# Refining a minibinder against a DsrE family protein

The target was a DsrE family protein from a Chloroflexota bacterium, possibly a single domain of it. Its site combined an exposed strand edge, a largely hydrophobic helix face and a neighbouring loop.

Target sequence: MEEILTISTTWGTSDATKATIPFHLARGAKQAGTRVRIVLAGDATELIRSGTPQTVRGKGVPPLSEVLDFARDNDIRIHV

Starting minibinder, 71 residues: DRELLLTVDVEEDEDYIYIDITLTDGDRTFDFEFKFDINSKEPYVFKLVYKPTGDPNAPKRELEFGFPPAQ

In silico complex, binder last:
Amino acid sequence: MEEILTISTTWGTSDATKATIPFHLARGAKQAGTRVRIVLAGDATELIRSGTPQTVRGKGVPPLSEVLDFARDNDIRIHV
Amino acid sequence: DRELLLTVDVEEDEDYIYIDITLTDGDRTFDFEFKFDINSKEPYVFKLVYKPTGDPNAPKRELEFGFPPAQ
């Protein structure tokens, strides 16, 4: 039996740190060997709009576009 | 597949990011709190440790996270 960690978020562009941190946790779990996926709901669905990931960056972490590139390259599925 | 659901709430001040994690495993919910130094340049690893059943003798479960350095 395999487990999958589903990380859900509703935070959109109104708070860049709240928007990006869930993605960085997903990256960290994936790098530690956990199967992970991301579910975007509510305002968080804005985050994958063309051009938006480049404008969103939380404190102390890389910008959202960087983490989305990681997710694509590392088979982290993002569901809306 | 067995699904673990993780939800996150984030707060911040000038020096720290505070992350409240809620982990749901079946019908059980577990809460974790972490604090990260915004100015840290080194990645680090943290773990969520919990028991997924009400059986006091059941083995603990662990989820491991690496967190990237601040930029």

All structures and binding outcomes here were computed predictions, and none was measured.

In the starting model, the binder's first strand paired with the target's backbone from Glu2 to Ser8. Hydrophobic binder side chains covered target Ile21 and Leu25, while acidic ones met target Lys18, Arg35, Arg37 and Lys59. Every mutation was in the binder, and each mutant was built on the running best and compared with it.

## The paired strand and the rim

The first mutant combined E3T and Q71W. Binder Glu3 had touched target Ile4 and Thr6 and formed a salt bridge with Arg37, while binder Gln71 had met target Pro62 and Glu66. The pair underperformed in silico. Threonine lost Thr6 and offered Arg37 only a hydrogen bond, and tryptophan found no stable partner, so either change could have been responsible.

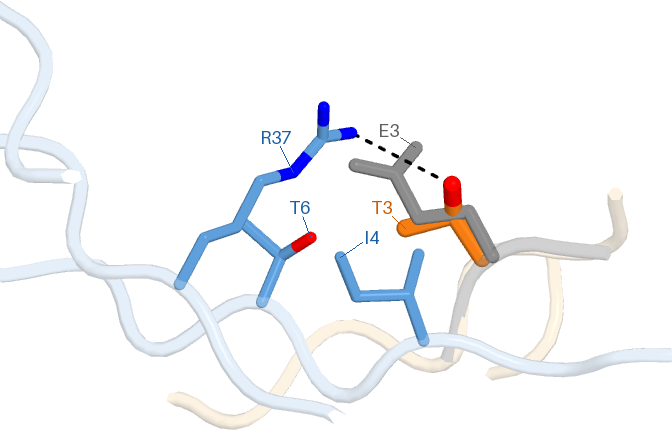
E3T is shown with the old side chain in gray, the new in orange, and target Ile4, Thr6 and Arg37 in blue. Each close-up shows one of several predicted models, with close polar atoms joined by dashes; the text follows the consensus of the predictions, so the two can differ.

Next came I38V and G66N, where isoleucine had rested against target Lys59 and glycine had made a backbone hydrogen bond with target Gly28. This mutant was predicted to be advantageous and became the running best. Those contacts persisted, while binder Asp13 gained a backbone hydrogen bond to Lys59 and binder Glu12 lost its salt bridge there. A subtle repositioning may have helped, though neither mutation could be credited alone.

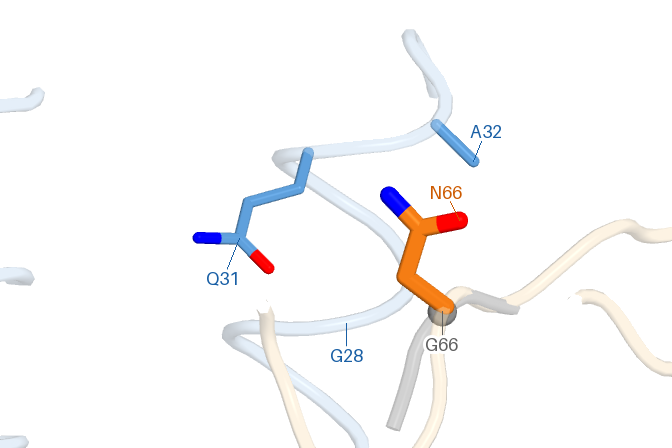
G66N is shown beside target Gly28, Gln31 and Ala32.

L4Q and D9S replaced a leucine lying against target Glu3 and Leu5 and an aspartate paired with target Lys18. The combination was predicted to be damaging. Backbone pairing survived, but the packing and the salt bridge disappeared, suggesting that this strand contributed through its side chains too.

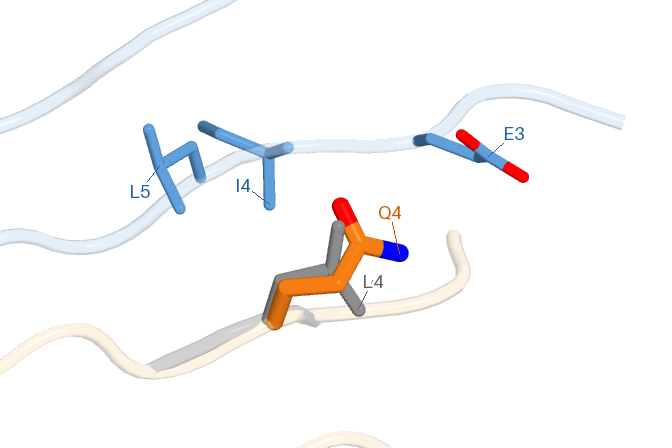
L4Q is shown with target Glu3, Ile4 and Leu5.

## The helix face and the adjoining strand

I17Y and L63V changed an isoleucine touching target Ile21 and a leucine that grazed target Leu5. The mutant underperformed in silico. Tyrosine added contacts with target Thr17 and the Lys59 backbone, and valine settled against Leu5, but binder Val10, Asp13 and Ile19 lost contacts. The larger ring may have displaced its neighbours.

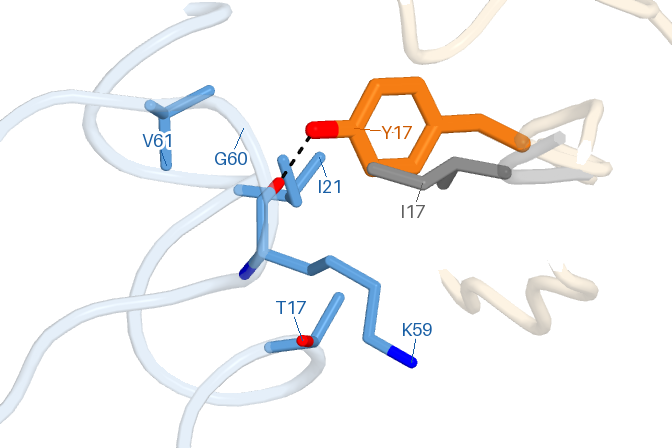
I17Y is shown among target Thr17, Ile21 and Lys59 to Val61.

L4K and L63F replaced binder leucines near target Leu5, the first of which also touched target Glu3. Together they were predicted to be damaging. Phenylalanine reached target Leu5 and Thr34, but lysine kept only the backbone pairing, and binder Arg2 lost its salt bridge. As with glutamine, lost packing at position 4 was a plausible cost.

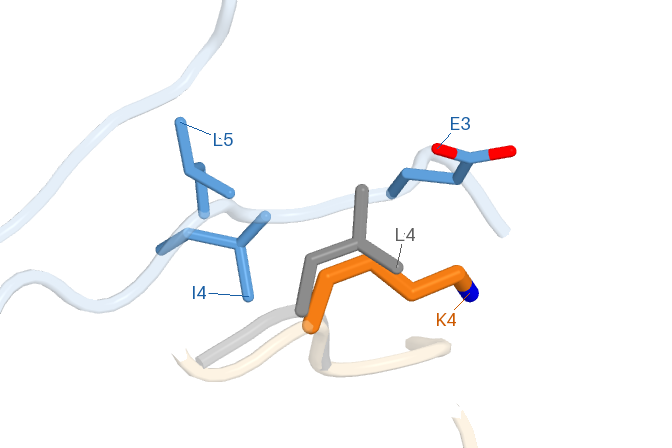
L4K is shown beside target Glu3, Ile4 and Leu5.

Before V8A and F36Y, valine had leaned on target Pro22 and Leu25, and phenylalanine had brushed target Gly60 and Val61. These mutations were predicted to be tolerated, leaving the running best unchanged. Alanine scarcely reached Leu25, whereas tyrosine hydrogen-bonded to the Gly60 backbone, so a loss and a gain may have cancelled.

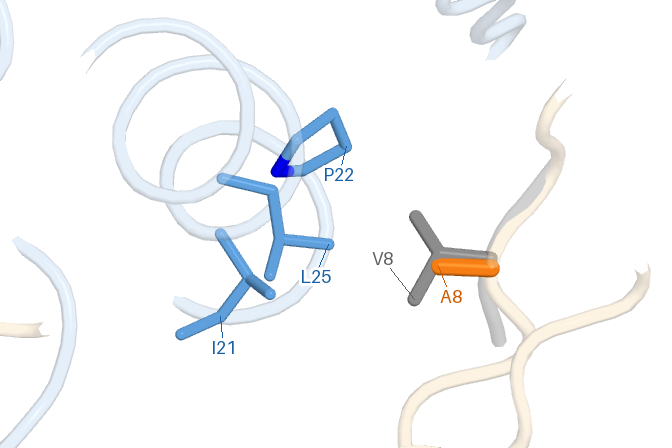
V8A is shown with target Ile21, Pro22 and Leu25.

I17V was paired with F65Y. The isoleucine had touched target Ile21, and the phenylalanine had covered target Leu5, Leu25, Gly28 and Ala29. In silico, the mutant underperformed. Valine shifted to target Thr17, tyrosine lost Leu5, and binder Asn66 lost its backbone bond to Gly28. A hydroxyl is costly to bury and may have suited this hydrophobic patch poorly.

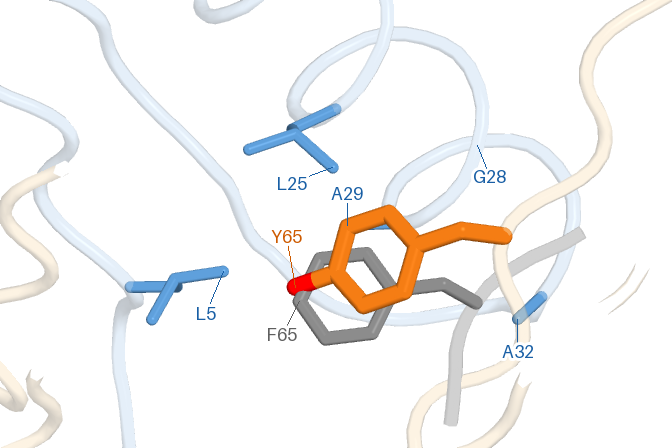
F65Y is shown among target Leu5, Leu25, Gly28, Ala29 and Ala32.

## Along the first strand

L4I and L5Y altered adjacent leucines, the first against target Glu3 and Leu5, the second against target Thr6. The change was predicted to be damaging. The new residues kept the same partners, so the contacts offered no explanation.

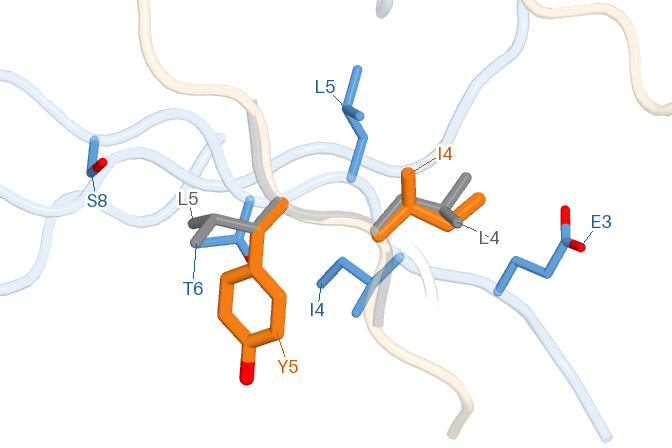
L4I and L5Y are shown with target Glu3 to Thr6 and Ser8.

E12D and A70S followed. The glutamate had touched target Lys59 and hydrogen-bonded to target Thr17, while the alanine had made backbone hydrogen bonds to target Arg27 and Gln31. The pair was predicted to be tolerated but was not carried forward. Aspartate traded the Thr17 bond for a Lys59 salt bridge, perhaps offset by repulsion from target Asp15, and serine only skimmed target Pro62.

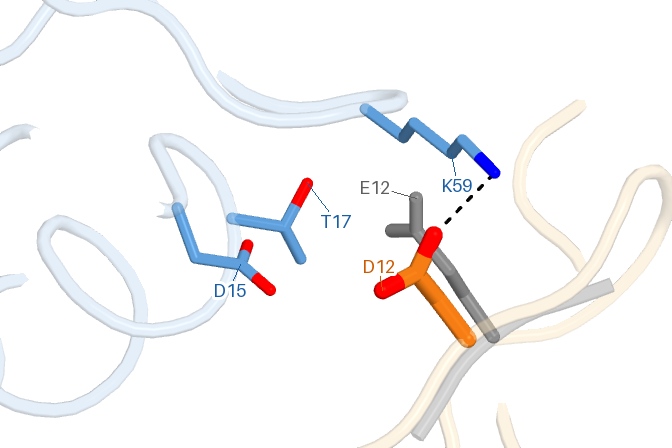
E12D is shown near target Asp15, Thr17 and Lys59.

L5V and L63E replaced one leucine resting on target Thr6 and another just within reach of target Leu5. This mutant underperformed severely in silico. It could not be placed reliably on the target, so its contacts were unknown. A charge beside a hydrophobic patch was one possible cause, although valine's part could not be separated.

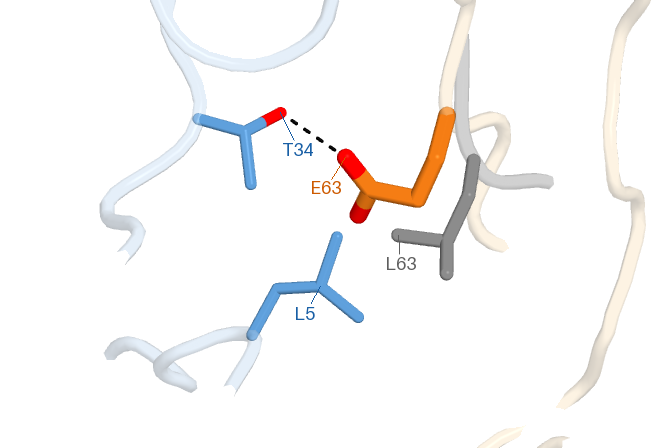
The site of L63E is shown with target Leu5 and Thr34.

R2K came with L5I. The arginine had touched target Met1 and formed a salt bridge with target Glu3, and the leucine had lain against target Thr6. The mutations were predicted to be damaging. Lysine retained only backbone pairing and isoleucine hardly met Thr6, suggesting that similar chemistry did not ensure a similar fit.

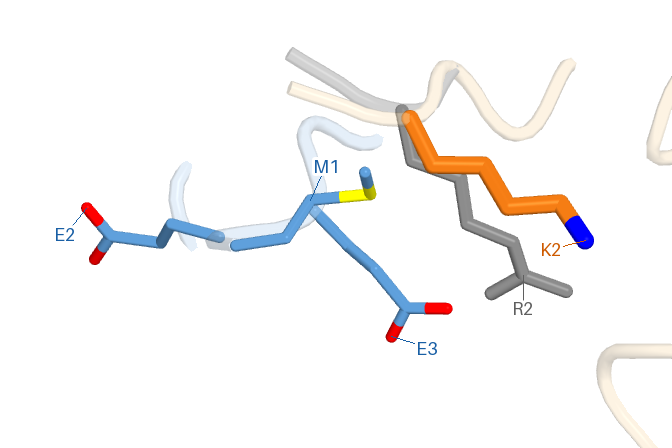
R2K is shown beside target Met1, Glu2 and Glu3.

R2M and P69Q removed the same arginine and a proline that sat against target His24 and Arg27. The result underperformed in silico. Methionine touched target Glu3 without pairing with its charge, and glutamine left the helix to brush target Gly60. Either loss could have mattered, as could reduced helix packing by binder Phe46 and Phe65.

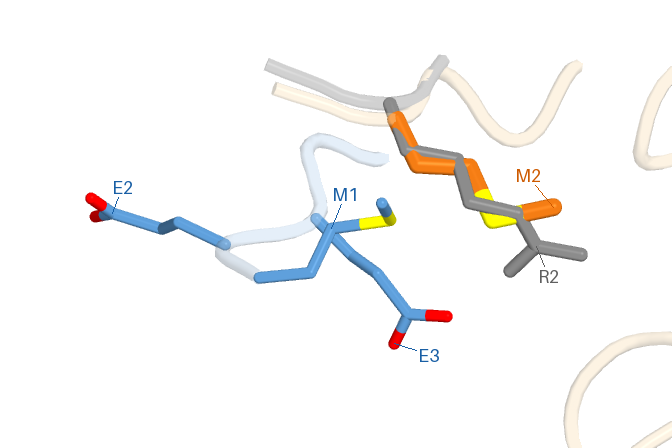
R2M is shown with target Met1, Glu2 and Glu3.

L5H and D13Q changed the leucine on target Thr6 and the aspartate with a backbone hydrogen bond to target Lys59. They were predicted to be tolerated, and the running best stood. Histidine kept Thr6 and added a hydrogen bond to target Ser8 without evident benefit. Glutamine preserved the Lys59 bond, probably because it depended little on the side chain.

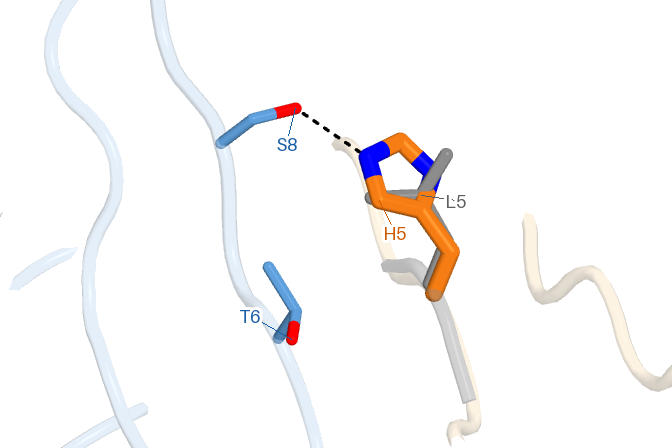
L5H is shown beside target Thr6 and Ser8.

## Between helix and loop, and the strand edge

I17V returned alongside P68I. Binder Ile17 had touched target Ile21, whereas binder Pro68 had lacked a consistent partner. This mutant outperformed the running best in silico and replaced it. Valine contacted target Thr17, Ile21 and Lys59, and the new isoleucine lightly met target Arg27, Gln31 and Pro62. Binder Glu12 regained its Lys59 salt bridge, and binder Ile21 and Phe36 gained helix contacts. Closer seating was a plausible reason, but I17V had underperformed alongside F65Y, so the credit stayed with the pair.

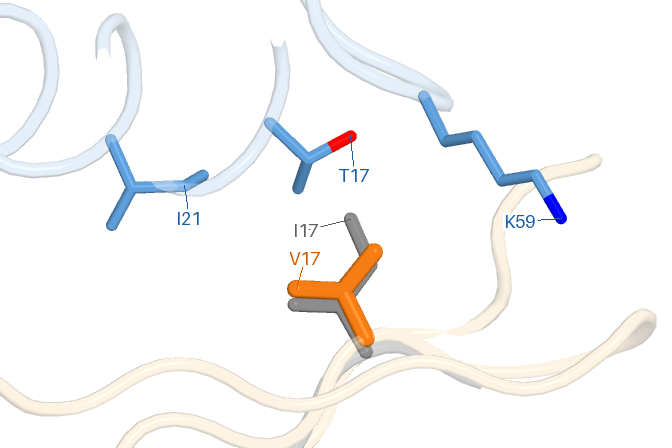
I17V is shown among target Thr17, Ile21 and Lys59.

On this background, R2K and F36Y replaced the arginine paired with target Glu3 and the phenylalanine now covering target Ile21, Gly60 and Val61. The mutant was predicted to be tolerated and was not kept. Lysine exchanged the salt bridge for packing against target Met1 and Glu3, and tyrosine added a hydrogen bond to the target Lys59 backbone. These gains may have balanced lost bonds to target Lys18.

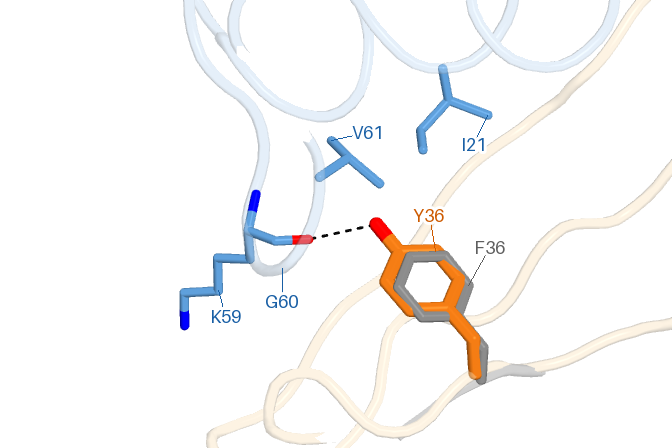
F36Y is shown with target Ile21, Lys59, Gly60 and Val61.

L4H and V17W changed the leucine against target Glu3 and Leu5 and the valine against target Thr17, Ile21 and Lys59. The combination was predicted to be strongly damaging. Histidine kept leucine's contacts, while tryptophan left Thr17 and spread across target Lys59 to Val61. Binder Asp9 and Glu12 lost their salt bridges, possibly because the bulky ring pushed their strand away, although histidine may also have contributed.

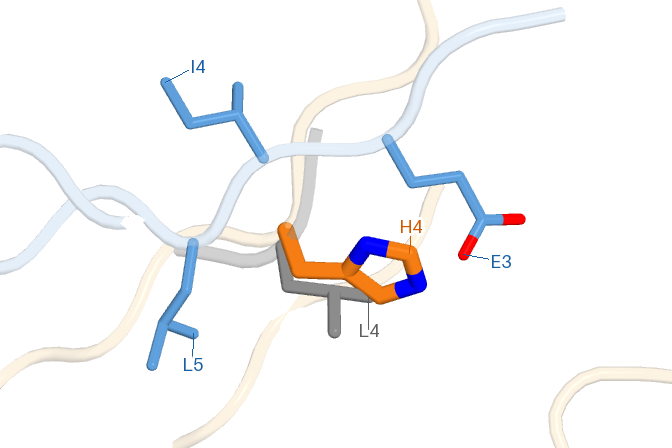
L4H is shown beside target Glu3, Ile4 and Leu5.

## The whole interface

The overall best design carried I17V, I38V, G66N and P68I. It outperformed the start by a wide margin in silico, with a confidently modelled interface.

Final sequence: DRELLLTVDVEEDEDYVYIDITLTDGDRTFDFEFKFDVNSKEPYVFKLVYKPTGDPNAPKRELEFNFIPAQ

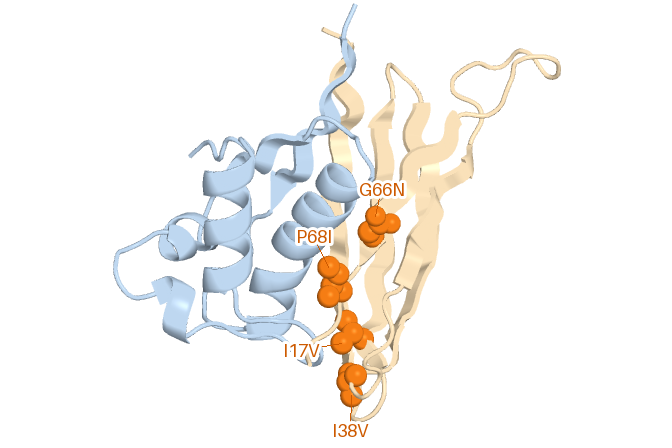
The final complex is shown with the target in pale blue, the binder in pale orange and the mutated side chains as orange spheres.

The predictions favored a binder strand paired along target Glu2 to Ser8, with binder Leu4 and Leu6 supplying hydrophobic packing. Every mutant that replaced Leu4 underperformed, though each carried another mutation. Complementary charges lined this strand: binder Asp1 and Glu3 met target Arg35 and Arg37, binder Arg2 met target Glu3, binder Asp9 and Glu11 met target Lys18, and binder Glu12 met target Lys59.

Over the target's helix and loop, the favored surface was hydrophobic, with compact valines at binder positions 17 and 38 and aromatic rings at 36, 46, 65 and 67, accompanied by Asn66 and Ile68 at the rim. Tyrosine appeared acceptable at 36, where it could bond to the loop's backbone. With the caution that mutations were always paired, the predictions argued against large rings at binder position 17, polar residues at 4, a negative charge at 63 and a hydroxyl at 65.